How do you grip a helical surface where greasy side chains lie right beside charged ones? Covering leucine and isoleucine releases water and usually pays, while covering lysine or aspartate costs something unless the charge finds a new partner. That is the problem posed by our target, a winged helix-turn-helix transcriptional regulator from Fibrobacterota.

Here is the target sequence, which may be one domain of the protein: MNTSHRKKAEILKALGHPIRFCIVEGLIAGEQNVATMVNCTGVPQPTVSQHLNILKAAGIIEGVRDGTQIHYSVVNKDAQQIVKALK

And here is the 94-residue minibinder we start from: SAYITIRYARYLLRNPNQATSDVVDIMAFAVKDARRDTQDEIDAIRAHPGADAAEEIALRKRDKKDLKKLIKQYEKLQRKERRRAAKGGGKHHS

None of these binders has been made or assayed, so every structure and outcome is computed. In each round a script mutates the best design so far, which I call the template, and we compare the variant with it. Mutations are always in the binder.

Round one combines I4H and Y11M in the first helix. I4 nestles among target L15, G16, F21 and L86, and Y11 rests on target A85. The variant is predicted to lose a great deal of affinity. No convincing bound structure emerges, so we have no new contacts to inspect. A polar histidine probably suits that oily patch poorly, though Y11M may share the blame. We keep the starting template.

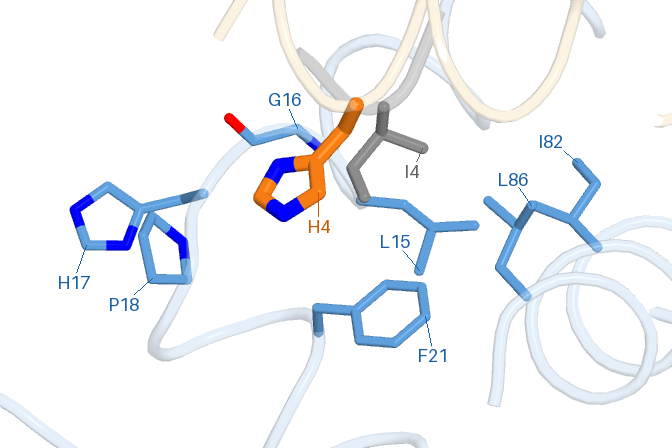
I4H laid onto the earlier pose, with the old side chain gray, the new one orange, and target residues including L15, G16, F21 and L86 blue. The close-ups each come from a single predicted structure, whose polar contacts are dashed; the discussion ignores those that don't recur across predictions.

Round two is D22F, at a loop aspartate that only grazes target H5. The mutation makes predicted binding much weaker. The binder can no longer be placed reliably, which the loss of so faint a contact does not explain. The template stays.

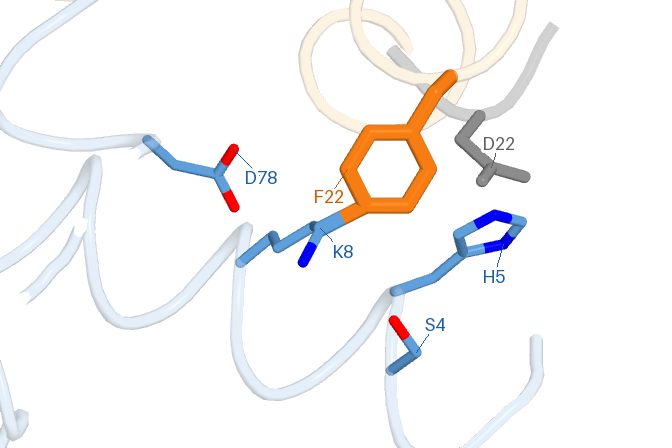
D22F with target S4, H5, K8 and D78.

Round three brings R7E and Y8E. R7 lies against target L86 and hydrogen-bonds to its backbone, while Y8 covers target I82, A85 and L86. Modelled binding deteriorates sharply versus the template, and the binding geometry becomes uncertain. Glutamate cannot donate arginine's hydrogen bond, and it makes a poor cover for hydrocarbon, so either mutation could be responsible.

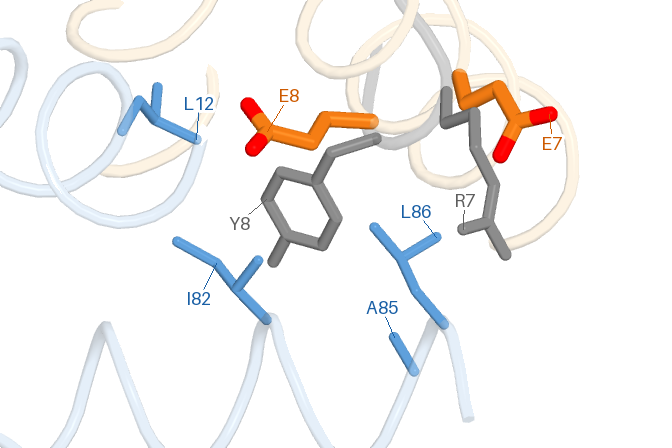
R7E and Y8E laid onto the earlier pose, beside target L12, I82, A85 and L86.

Round four is Q18A, at a loop glutamine with no lasting contact to the target. Set against the template, its predicted binding is judged about equivalent. Alanine makes no steady contact either, so the interface presumably does not notice. A tie leaves the template in place.

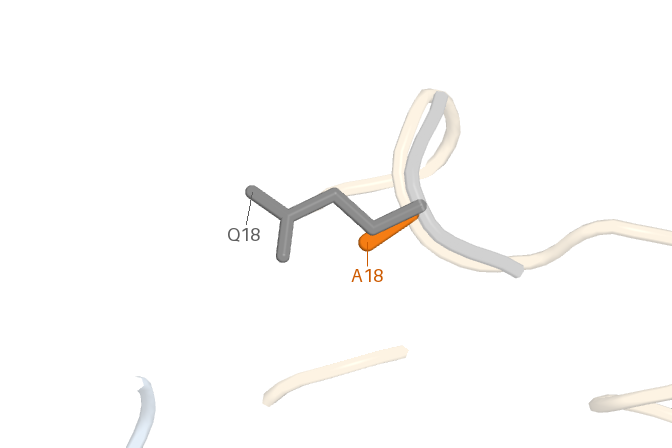
Q18A, with no target residue close enough to draw.

Round five takes us to the second helix with F29N. The phenylalanine lies across target M1, R6 and A9. With this mutation, the predicted interaction is badly undermined, and no trustworthy complex remains. A small polar amide probably cannot replace a broad ring, which can pack even against the carbon stem of an arginine. We retain F29.

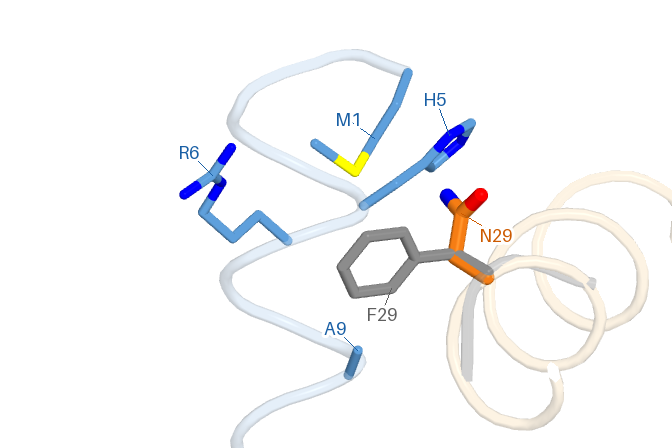
F29N laid onto the earlier pose, with target M1, H5, R6 and A9.

Round six pairs M27L with D37L. M27 touches target L12, and D37 forms a salt bridge with target K13. This variant loses much of its computed affinity and has no dependable bound arrangement. Leucine at 37 cannot pair with a charge, and at 27 its branch may fit less well than flexible methionine. We cannot separate the two effects, and neither mutation is kept.

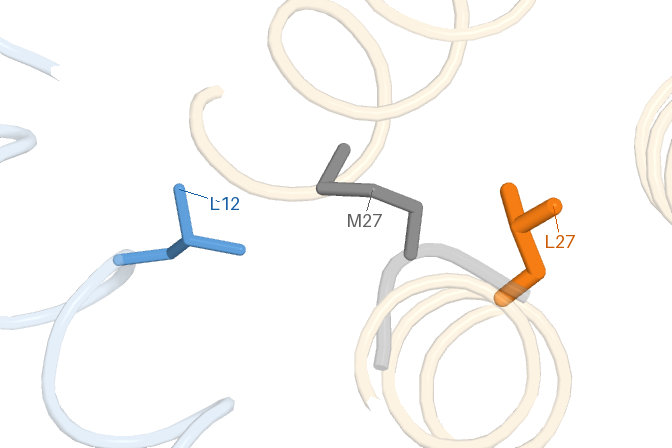
M27L laid onto the earlier pose, next to target L12.

Round seven is I26S, where the isoleucine leans on target K8 from the second helix. The mutation makes predicted binding much stronger. Serine still touches K8, and now also meets target H5 and hydrogen-bonds to it. One turn along, binder A30 comes to rest on target A9. My reading is that a polar residue suits these polar neighbours, and that losing the branched hydrocarbon lets the helix seat better. This becomes the template.

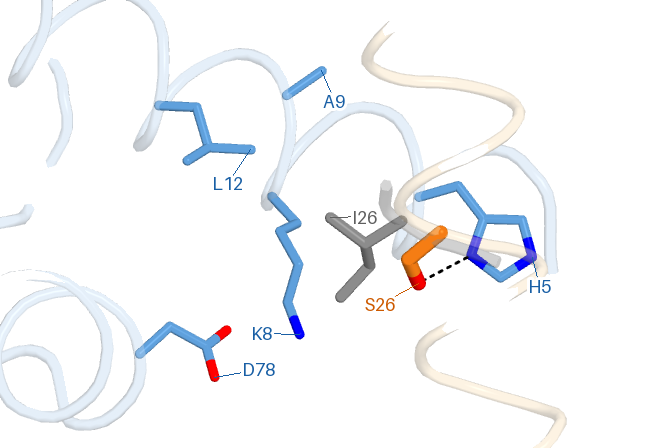
I26S among target H5, K8, A9, L12 and D78.

Round eight introduces T5S and A30R. T5 just brushes target L12, and A30 has that new contact with target A9. Predicted binding falls far below the template's, with no clear placement of the binder. I suspect arginine is too large for the space and unwelcome near the target's lysines, although T5S is never tested alone.

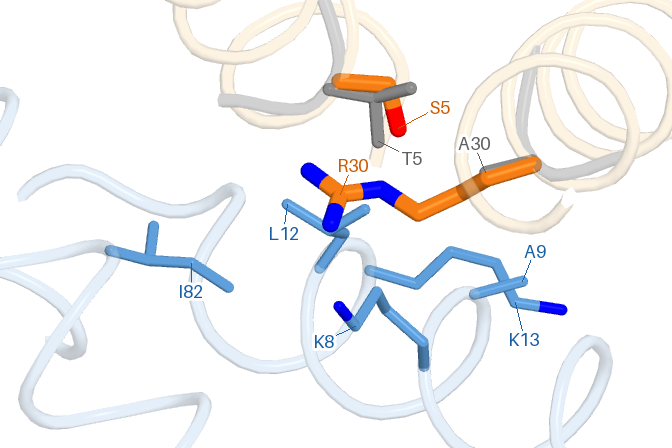
T5S and A30R laid onto the earlier pose, with target K8, A9, L12, K13 and I82.

Round nine combines S26E and D33L. S26 contacts target H5 and K8, while D33 touches target A9 and pairs with target K13. Weighed against the template, modelled binding comes out about the same. Glutamate gives up the hydrogen bond to H5, but still lies against both neighbours and forms a salt bridge with K8. Leucine only skims target A9 and E10. One salt bridge gained may offset one lost. The template keeps S26 and D33.

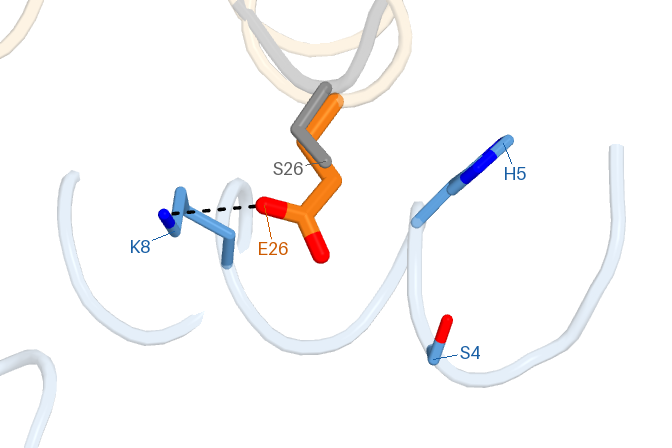
S26E with target S4, H5 and K8.

Round ten is R7Y with Y11F. R7 holds target L86 through packing and a hydrogen bond to its backbone, and in this template Y11 touches target A85 and L86. Owing to the pair, the computed interaction is severely weakened, and we get no credible bound structure. Tyrosine may be unable to reproduce arginine's flexible reach, though the hydroxyl removed at 11 could matter too.

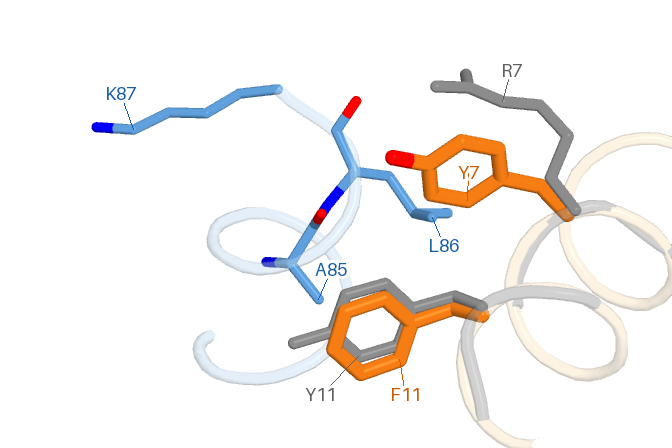
R7Y and Y11F laid onto the earlier pose, near target A85, L86 and K87.

Round eleven is A30I, at the alanine resting on target A9. The variant is expected to lose affinity. Isoleucine reaches target K8, A9 and L12, but binder M27 loses its own contact with L12. So a side chain can touch more of the target and still do harm, probably here by crowding a close fit. Alanine stays.

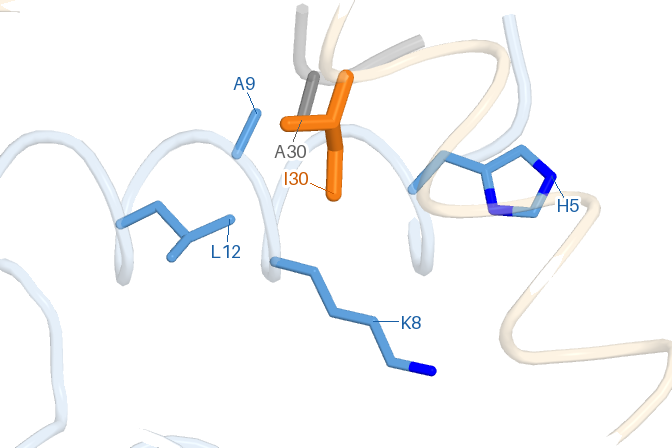
A30I with target H5, K8, A9 and L12.

Round twelve is S1W. The binder's first residue hydrogen-bonds to the backbone of target G16. The mutation makes modelled binding far weaker, leaving the binder's position unresolved. Glycine allows a close approach to the target's main chain, and a small hydroxyl can probably use that opening where a bulky indole cannot.

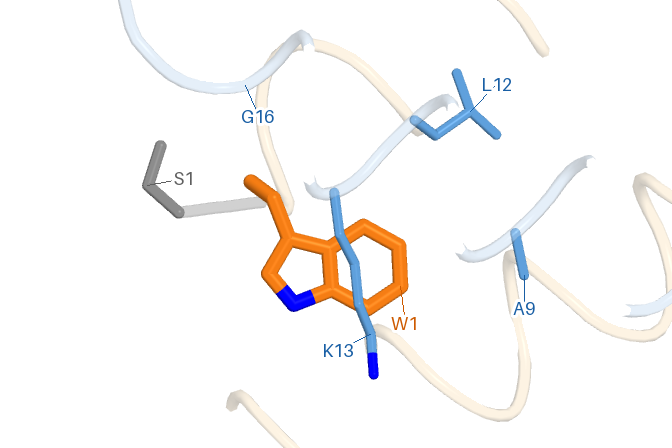
S1W beside target A9, L12, K13 and G16.

Round thirteen joins Y11I and D25F. Y11 covers target A85 and L86, and D25 scarcely reaches target H5. Predicted binding deteriorates greatly versus the template. Isoleucine keeps only A85, phenylalanine settles against H5, and binder S26 loses its hydrogen bond to that histidine. Thinner packing at one site, a disturbed histidine at the other, or both could account for it. Our template still carries only I26S.

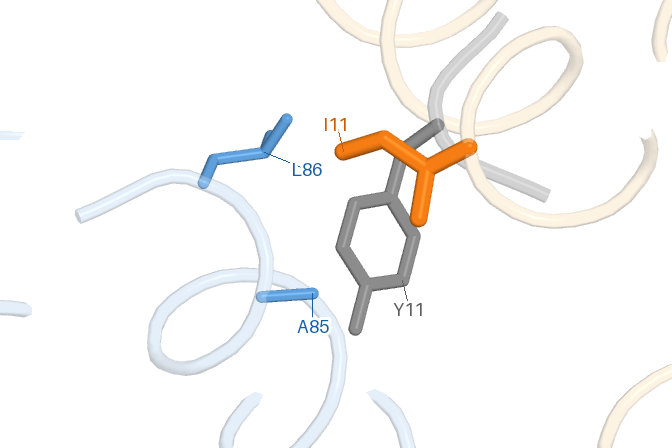
Y11I with target A85 and L86.

Round fourteen makes D22F and V23T in the loop. D22 is in glancing contact with target H5, and V23 with target K8. Compared with the template, predicted binding is judged better. F22 now packs against target K8, L12, D78 and I82, while T23 merely grazes H5. Binder S21 gains a hydrogen bond to target D78, and S26 loses its bond to H5.

The ring seems to extend the hydrophobic interface. But remember that D22F alone fares very badly in round two. Its value apparently depends on T23, on S26 or on both, and we cannot tell which. Both mutations join I26S in the new template.

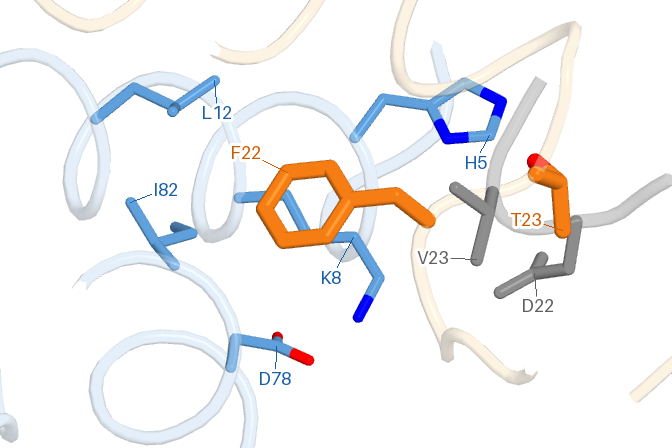
D22F and V23T, with the old binder laid onto the new pose, among target H5, K8, L12, D78 and I82.

Round fifteen is Y8D. The tyrosine now spans target L12, I82, A85 and L86. This variant suffers a large loss of predicted affinity, and no reliable complex is found. The likely cause is the exchange of a wide ring for a short, charged group on a nonpolar surface. That fits round three, and this time position 8 is isolated.

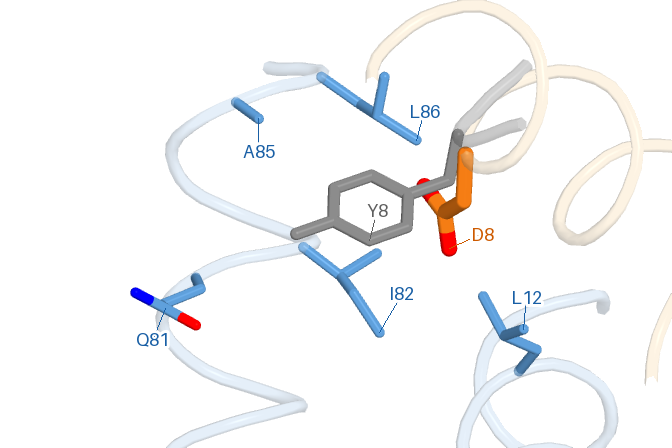
Y8D laid onto the earlier pose, with target L12, Q81, I82, A85 and L86.

Round sixteen pairs S21Y with S26L. S21 hydrogen-bonds to target K8 and D78, and S26 sits against target H5. Together they make computed binding much weaker. Tyrosine touches target Q81 and keeps a backbone hydrogen bond to K8, but the bond to D78 is gone. Leucine contacts H5 and K8, while binder A30 comes off target A9. This looks like round seven in reverse, with a branched hydrocarbon unseating the helix, although S21Y may contribute.

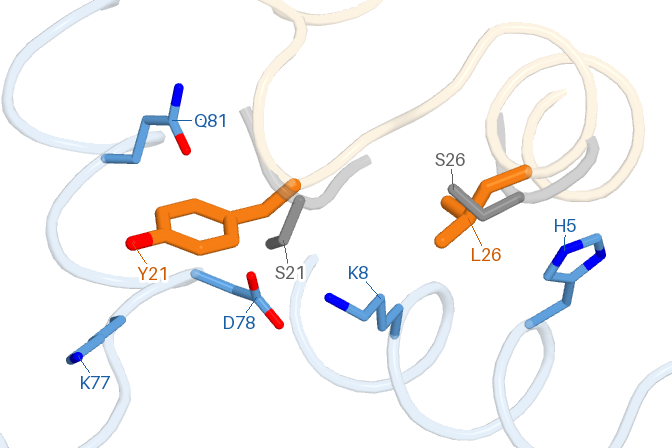
S21Y and S26L with target H5, K8, K77, D78 and Q81.

Round seventeen is Q18A with A44E, in the loop and second helix respectively. Neither original residue steadily touches the target. Predicted binding holds about level with the template. The replacements also stay clear. Elsewhere, binder S21 gains a backbone hydrogen bond to target Q81 and binder Y8 slips off target A85, shifts that seem to be minor or to cancel. Neither mutation is adopted.

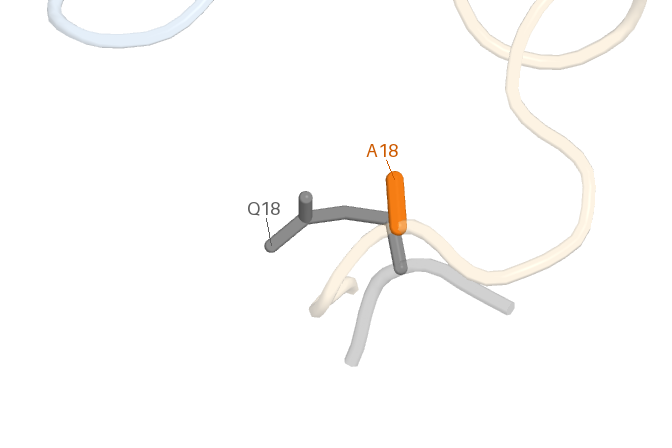
Q18A, with no target residue within drawing range.

Round eighteen applies Q18A alone to the current template, where the glutamine still has no steady partner on the target. Its modelled binding is rated much the same. Alanine finds no partner either, which suggests again that this side chain contributes little.

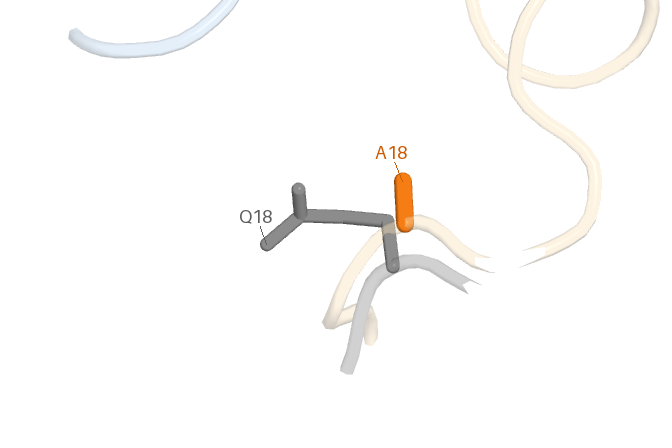
Q18A, with no target residue near enough to appear.

Round nineteen is A51P, at a loop alanine that makes no regular contact with the target. After this mutation, the predicted interaction is essentially undisturbed. Proline makes no such contact either, and the loop presumably tolerates its stiffer backbone. The template stands.

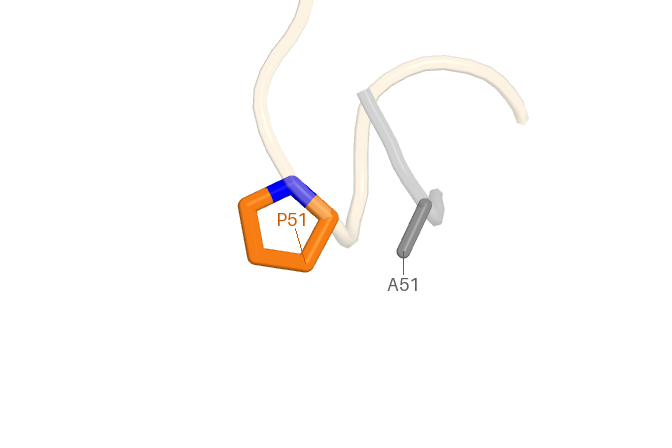
A51P, with no target residue close enough to show.

The best design overall is therefore the one from round fourteen, carrying D22F, V23T and I26S. It is predicted to bind far better than the start, and its interface is modelled with confidence.

Here is its sequence: SAYITIRYARYLLRNPNQATSFTVDSMAFAVKDARRDTQDEIDAIRAHPGADAAEEIALRKRDKKDLKKLIKQYEKLQRKERRRAAKGGGKHHS

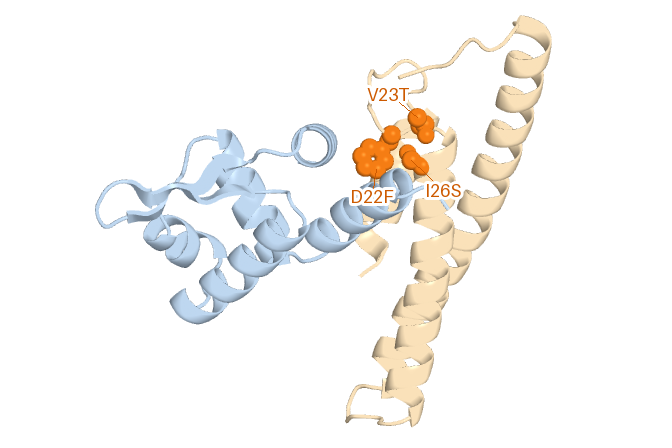
The whole final complex, with the target pale blue, the binder pale orange, and the side chains from D22F, V23T and I26S as orange spheres.

So what does this target want from a binder? The predictions favor nonpolar cover for its hydrophobic patch: binder I4 against target L15, G16, F21 and L86, the ring of binder Y8 across target L12, I82, A85 and L86, and support from binder Y11 and M27. They favor an aromatic ring at binder 29 over target H5, R6 and A9, and another at 22, though that one is seen to work only alongside T23 and S26.

Around that core, they favor a polar residue at binder 26 and a small one at 30. The preferred design anchors binder S1 and R7 to the backbone of target G16 and L86, and hydrogen-bonds binder S21 to target K8 and D78. It pairs binder D33 with target R6 and K13, and binder D37 with K13, although D33 can be given up when E26 comes with it. Binder positions 18, 44 and 51 appear indifferent to the changes tried.

The predictions argue against charge at binder 8, a small polar residue at 29, and bulk at 1 or 30. They also lean against branched hydrocarbons at 26 and, less certainly, against polarity at 4 or the removal of R7 or D37. And before you welcome a new contact, check what it costs the neighbours.